User: The target is an ADF-H domain-containing protein from Kickxellaceae: MNSATCDIDTIVLDNVKKLRLAKQNADTIMAYMMKIDRNTHTVVEDEYYAETTLGELAEELPIGSPRYLLLSYSYKHGDGRVSYPLVLVYYCPVSARPDDLMLYACKLNIFVKLAKLDKTFTLTDSESLTQEWLDQNVTKHAS

The starting nanobody, numbered sequentially along the chain, is: EVQLVESGGGVVQPGGSLRLSCVASRIDFSKNMYAWYRQTPGNQRDWLATIRPSGSGRYADSVKGRFTVSRDNAKNTVYLQMNSLRPEDTALYYCRDKDWDYWGQGTLVTVSS

Structure prediction before any mutation:
């Protein structure tokens, strides 16, 4: 049994793969909320959102706990093409406990590597989870 | 210290109704999200419903249309209204504060003739 199994629940990696392969609807967002179990220090599922909005997701972000939030949204390129980038939002609220912040920071790199994620952006204020914020970060990442 | 105390469990006939309560002590209750779960022996806890600070609820498919989650911020209380109960709803029901990951002790619901 390798360390990936101990660090990340296998259902999490399966659902990341499922979200990556899912057919995206331009009018809605697919998202996968994940957390770290404080007892096992394993990345585990919190919630899967088959159809949602950024506004609703912002309401789902806890005031006092960090989260890993994976989402797929519609991004319009300068040439008019639309794509559906897969973005990991690393949510670190100011009210979170220091040991939670440390735990999420320590697991982030291994999770990103094993889940084969590319775009990771840090969010500290849930109200900043907007189309504009995502677009700015995706544009910056491409440069 | 945050404590969650569930109540309202009991024995009910199939087709009956129960309302569970979860009283939260301390902390700014109105800003927190709460969820209900249930567990049968030998199985993992199953998520049932979440209530957001706005008062909007979200439900698992297995209970959608039968269960309703609500909150009373003045009483620091979350409710689970369970209608059209079935024998497979027999379980230990837990309340959870999703913001701080606190759990209550559970309240037992038995649906039987």
């Amino acid at each position: 049994m390798n360390s990936a199994t101990c660090d990340i629940d296998t259902i999490v990696l399966d659902n990341v793969k499922k979200l990556r392969l899912a057919k995206q609807n331009a009018d809605t967002i697919m998202a996968y909320m994940m957390k770290i179990d404080r007892n096992t220090h394993t990345v585990v599922e919190d919630e899967y959102y088959a159809e949602t909005t950024l506004g609703e997701l912002a309401e789902e972000l806890p005031i006092g706990s960090p989260r890993y939030l994976l989402l797929s949204y519609s991004y319009k390129h300068g040439d008019g093409r639309v794509s559906y980038p897969l973005v990991l939002v690393y949510y670190c609220p100011v009210s979170a406990r220091p040991d939670d912040l440390m735990l999420y920071a320590c697991k982030l790199n291994i999770f990103v590597k094993l889940a084969k994620l590319d775009k990771t952006f840090t969010l500290t204020d849930s109200e900043s989870l907007t189309q504009e914020w995502l677009d700015q970060n995706v544009t910056k990442h491409a440069s | 210290e945050v404590q969650l105390v569930e109540s309202g469990g009991g024995v009910v006939q199939p087709g009956g109704s129960l309302r569970l309560s979860c009283v939260a002590s301390r902390i700014d209750f109105s800003k927190n999200m709460y969820a209900w779960y249930r567990q049968t022996p030998g199985n993992q806890r199953d998520w049932l419903a979440t209530i957001r600070p706005s008062g909007s609820g979200r439900y698992a498919d297995s209970v959608k249309g039968r269960f309703t989650v609500s909150r009373d911020n003045a009483k620091n209380t979350v409710y689970l209204q369970m209608n059209s109960l079935r024998p497979e709803d027999t379980a230990l029901y837990y309340c959870r504060d999703k913001d701080w990951d606190y759990w209550g002790q559970g309240t037992l619901v038995t649906v039987s003739s």

Model: All structures and changes in binding here are predictions, not measurements.

User: In the computational model, does replacing the binder's Arg58 with His tighten or loosen the complex?

Model: It loosens the modelled complex. Arg58, in CDR2, forms salt bridges with the target's Glu47 and Glu60 and lies against its Tyr49. With His, the binder cannot be placed reliably. Shorter and mostly neutral, His probably cannot link the two carboxylates.

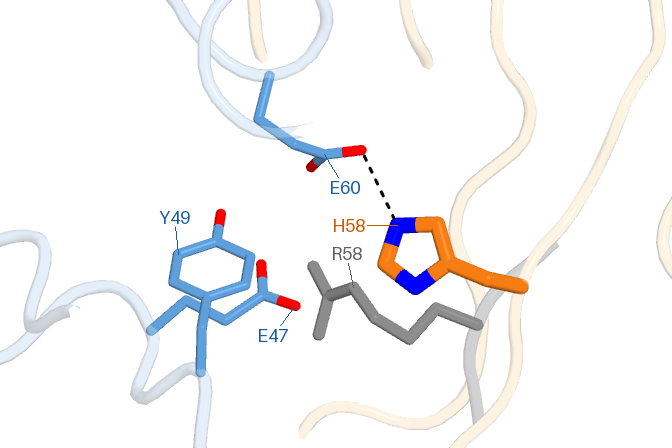
Arg58 to His near the target's Glu47, Tyr49 and Glu60, with the old side chain gray, the new one orange and target residues blue. Each close-up shows one of several predicted models, with close polar atoms joined by dashes; the text follows the consensus of the predictions, so the two can differ.

User: I'm thinking about Arg52 to Lys for the binder. Worth it?

Model: Not for binding; little change is expected. This CDR2 arginine rests against the target's Glu59 and pairs with Glu60. Lys keeps the packing and pairs with Glu59 instead, while the binder's Lys98 loses a backbone hydrogen bond to the target's Arg67. One salt bridge seems about as good as the other. The template, meaning the best design so far, remains the starting sequence.

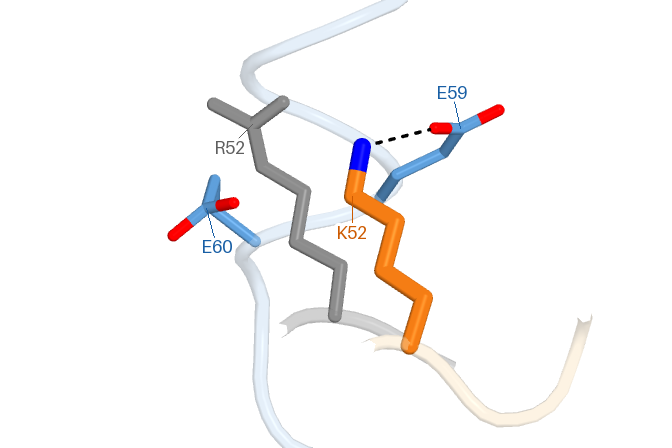
Arg52 to Lys beside the target's Glu59 and Glu60.

User: With Lys98 to Ser in CDR3, is binding tightened or loosened?

Model: Loosened, by the look of the prediction. Lys98 makes a salt bridge with the target's Glu47, besides that backbone bond to Arg67. The Ser variant has no dependable placement, which suggests that this template relies on the long, positive side chain.

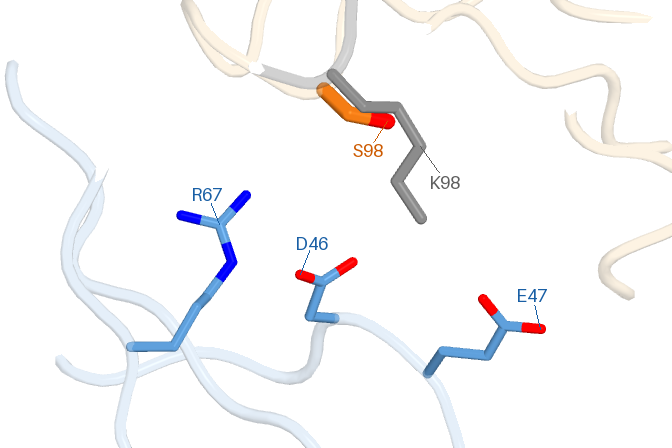
Lys98 to Ser with the target's Asp46, Glu47 and Arg67.

User: How should the Met33 to His variant rank against the template?

Model: Below it in predicted binding. Met33, in CDR1, nestles against the target's Glu60 and Pro62. With His, the binding arrangement becomes uncertain. A rigid ring may fit this spot less well than a flexible chain.

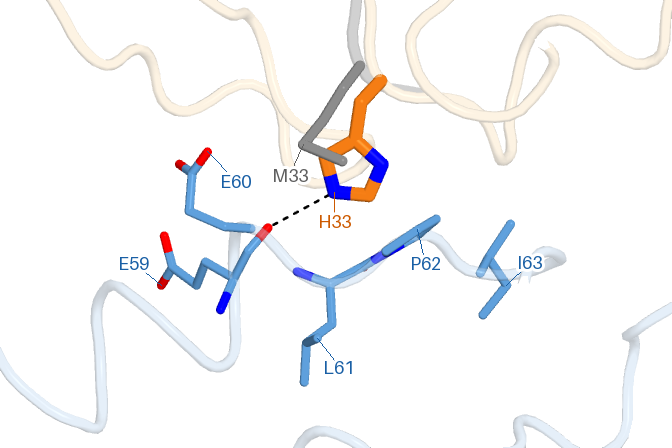
Met33 to His beside the target's stretch from Glu59 to Ile63.

User: Does Arg52 to Tyr tighten or loosen the modelled complex?

Model: It tightens the modelled complex. The salt bridge to the target's Glu60 becomes a hydrogen bond, and the ring lies against both Glu59 and Glu60, where Arg packed only with Glu59. The broader contact seems to outweigh the lost charge, even though the binder's Lys98 again gives up its backbone bond to the target's Arg67. Tyr52 joins the template.

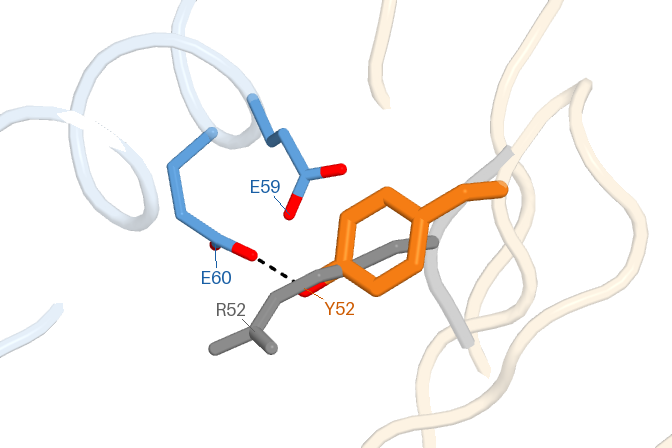
Arg52 to Tyr against the target's Glu59 and Glu60.

User: What about Arg96 to Lys together with Asp101 to Asn, both in CDR3? Worth it?

Model: Probably not; binding is predicted to fall sharply. Arg96 pairs with the target's Asp46 but sits near its positive Lys35 and Arg67. Asp101 has a salt bridge to that Arg67 and a backbone hydrogen bond to the target's Arg38. The variant finds no reliable fit. Neutralizing Asp101 is a plausible cause, but the two effects cannot be separated.

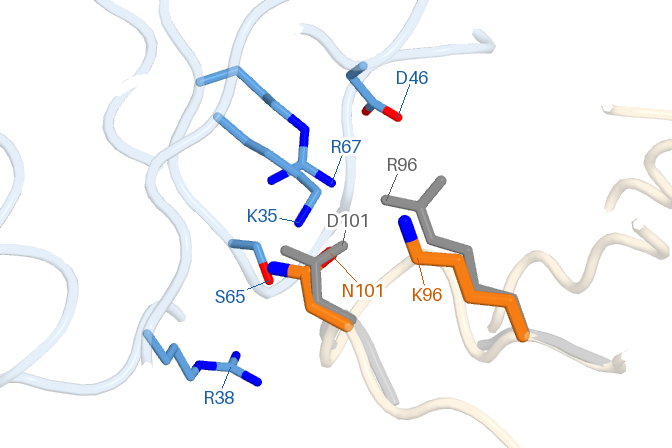
Arg96 to Lys and Asp101 to Asn, laid onto the template's pose near the target's Lys35, Arg38, Asp46, Ser65 and Arg67.

User: With Arg58 to Val and Tyr102 to Phe, is binding tightened or loosened?

Model: Greatly loosened, according to the prediction. Arg58 bridges the target's Glu47 and Glu60, whereas Tyr102, in CDR3, only grazes the target's Arg38 and Arg97. How the variant would sit is unclear. Val can form neither salt bridge, making it the likelier cause given the His58 result, though Phe102 may contribute.

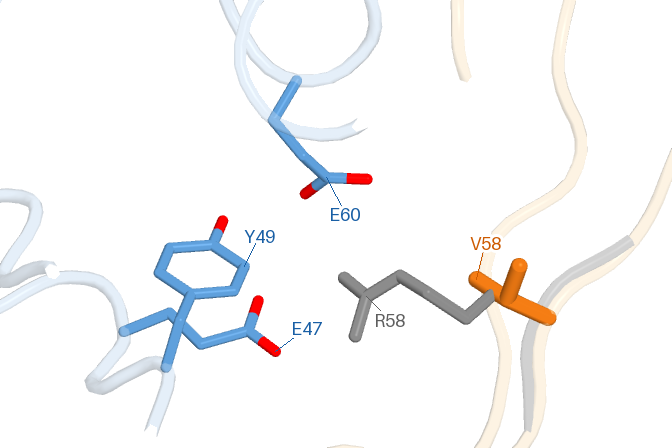
Arg58 to Val, laid onto the template's pose near the target's Glu47, Tyr49 and Glu60.

User: Where does a variant with Lys98 to Asp and Asp101 to Trp rank?

Model: Far below the template in predicted binding. Lys98 at this stage pairs with the target's Glu47 and Glu60, and Asp101 with its Arg67. No convincing complex emerges for the variant. Asp98 would bring negative charge toward acidic partners, and Trp101 would trade a salt bridge for bulk. Either or both could be responsible.

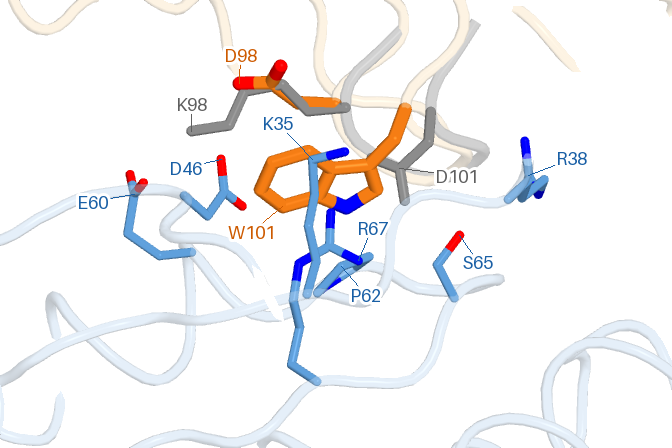
Lys98 to Asp and Asp101 to Trp, laid onto the template's pose among target residues including Asp46, Glu60 and Arg67.

User: In the model, does Met33 to Lys tighten or loosen the complex?

Model: It tightens the predicted complex. Met only rested against the target's Glu60 and Pro62. Lys lies along Glu59 and Glu60 and hydrogen-bonds to the backbone of Glu59 and Leu61. The binder's Asp101 also gains a hydrogen bond to the target's Ser65. Unlike His, Lys combines a flexible stem with a charged tip, apparently well suited to reaching backbone carbonyls where a helix gives way to a loop. Lys33 is carried forward.

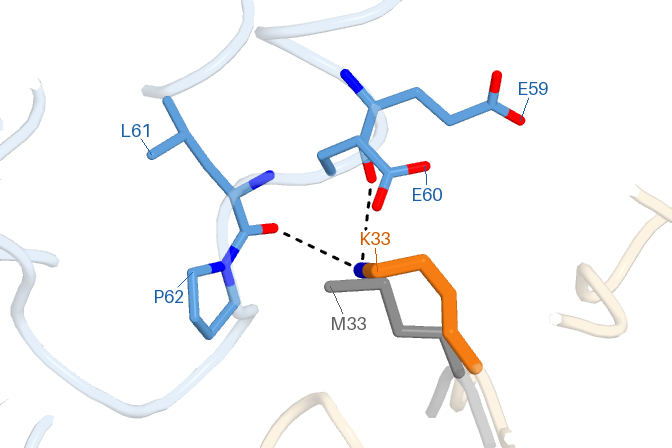
Met33 to Lys with the target's Glu59, Glu60, Leu61 and Pro62.

User: I'm considering Trp100 to Tyr in CDR3. Worth it?

Model: Probably not; weaker binding is predicted. Both residues lie against the target's Gly64 and make a backbone hydrogen bond to its Arg38, so the contacts do not explain the drop. The larger Trp ring may simply cover the surface better.

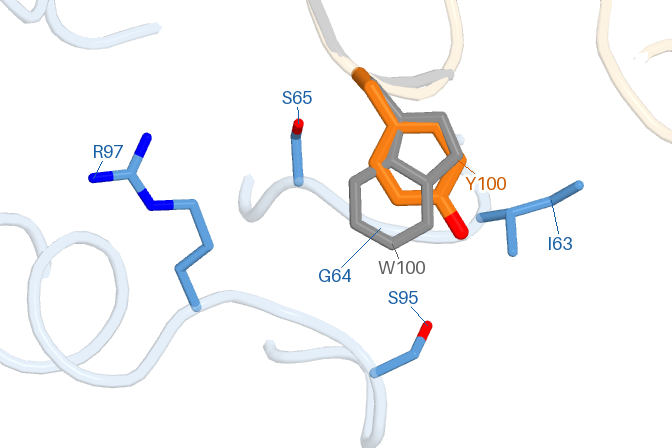
Trp100 to Tyr near the target's Ile63, Gly64, Ser65, Ser95 and Arg97.

User: With Arg58 to Phe, is binding tightened or loosened?

Model: Loosened, in the prediction. The salt bridges to the target's Glu47 and Glu60 disappear, and Phe makes no lasting contact in return. As with His and Val, the likely problem is the loss of a long, positive side chain.

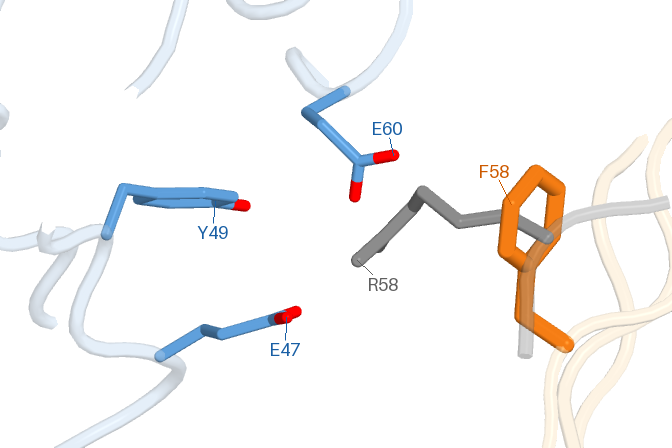
Arg58 to Phe near the target's Glu47, Tyr49 and Glu60.

User: How should Asp99 to Tyr rank against the template?

Model: Far below it in predicted binding. Asp99, in CDR3, sits against the target's Ile63 and hydrogen-bonds to its backbone, while its own backbone bonds to the target's Gly64 and Ser65. With Tyr, no trustworthy arrangement is found. A large ring probably disrupts this close fit between loops.

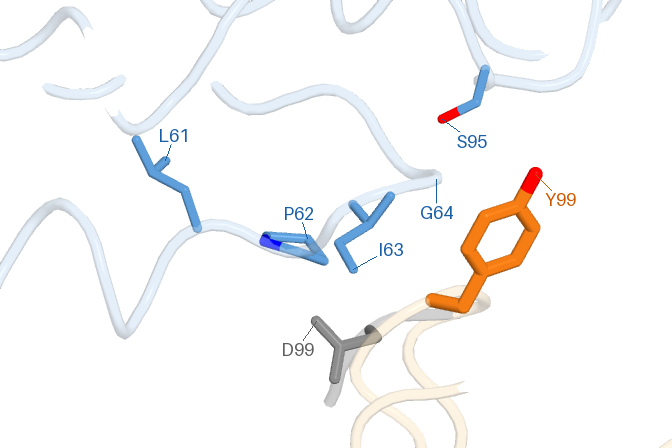
Asp99 to Tyr, with the target's Leu61, Pro62, Ile63, Gly64 and Ser95.

User: Does Arg96 to Tyr tighten or loosen the computed complex?

Model: It tightens the computed complex. Arg96 has a salt bridge with the target's Asp46, but at the price of sitting near its Lys35 and Arg67. Neutral Tyr hydrogen-bonds to Lys35 instead. That bond and the relief of repulsion seem to outweigh losing both the Asp46 pairing and the bridge from the binder's Lys98 to the target's Glu47. The template takes on Tyr96.

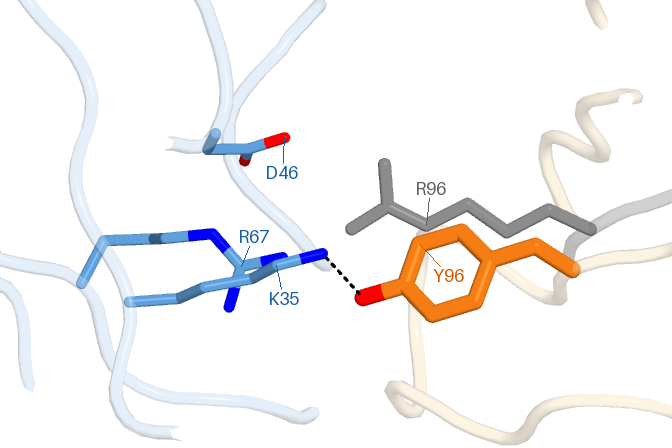
Arg96 to Tyr among the target's Lys35, Asp46 and Arg67.

User: How about Lys31 to Leu in CDR1 with Gly57 to Thr in CDR2? Worth it?

Model: Probably, yes. A gain in binding is predicted. Position 31 only brushes the target's Ile63, whether it is Lys or Leu, and neither Gly57 nor Thr57 holds a contact with the target. The contacts leave the gain unexplained, and neither replacement can be credited alone. Both enter the template.

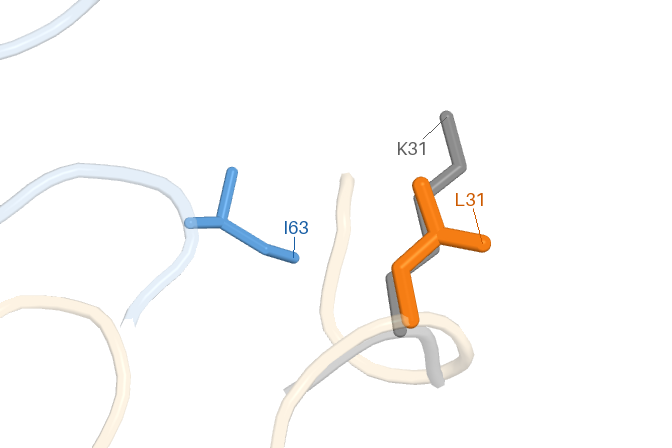
Lys31 to Leu beside the target's Ile63.

User: With Leu31 to Val, is binding tightened or loosened?

Model: Seemingly neither; predicted binding is about the same. Val sits more fully against the target's Ile63 than Leu does, but the extra hydrophobic contact brings no clear benefit. The template keeps Leu31.

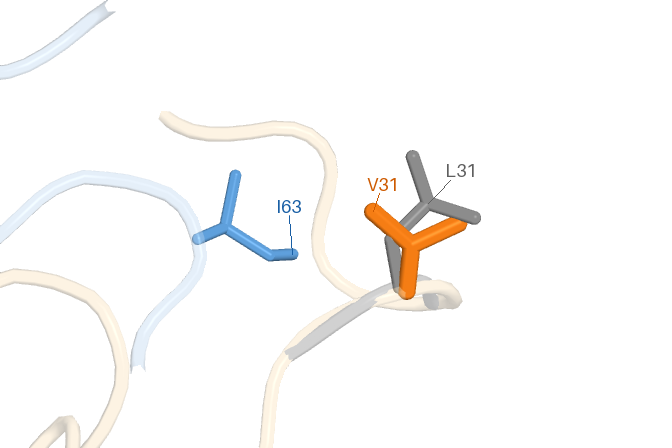
Leu31 to Val beside the target's Ile63.

User: Which design is best overall?

Model: The one carrying Lys31 to Leu, Met33 to Lys, Arg52 to Tyr, Gly57 to Thr and Arg96 to Tyr. Its predicted binding is far better than the starting design's, and its interface is modelled with confidence.

Its sequence is: EVQLVESGGGVVQPGGSLRLSCVASRIDFSLNKYAWYRQTPGNQRDWLATIYPSGSTRYADSVKGRFTVSRDNAKNTVYLQMNSLRPEDTALYYCYDKDWDYWGQGTLVTVSS

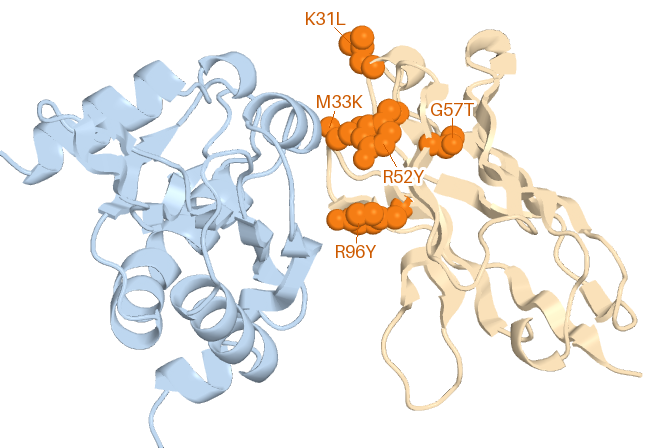
The whole final complex, with the target pale blue, the binder pale orange and the side chains that differ from the start as orange spheres.

User: What does this target want from a binder?

Model: Around the target's acidic Glu47, Glu59 and Glu60, the predictions favor three kinds of binder side chain: Arg58 for paired salt bridges, Lys33 for reaching the target's backbone, and Tyr52 for packing plus a hydrogen bond. Near the target's Lys35 and Arg67, they favor a neutral hydrogen-bonding Tyr96 over Arg.

The binder's CDR3 carries the rest, with a small, polar Asp99 against the target's Ile63 to Ser65 loop, a broad Trp100 over its Gly64, and a negative Asp101 meeting its Ser65 and Arg67. Asp101 is only ever changed alongside another residue, so its importance is less certain. Leu31 and Thr57 are favored as a pair, with Val about as good at 31.

The predictions argue against removing the charge at binder position 58, or placing His at 33, a bulky ring at 99 or a smaller ring at 100. They also disfavor Ser at 98 in the starting design, although Lys98 is not among the final design's main contacts.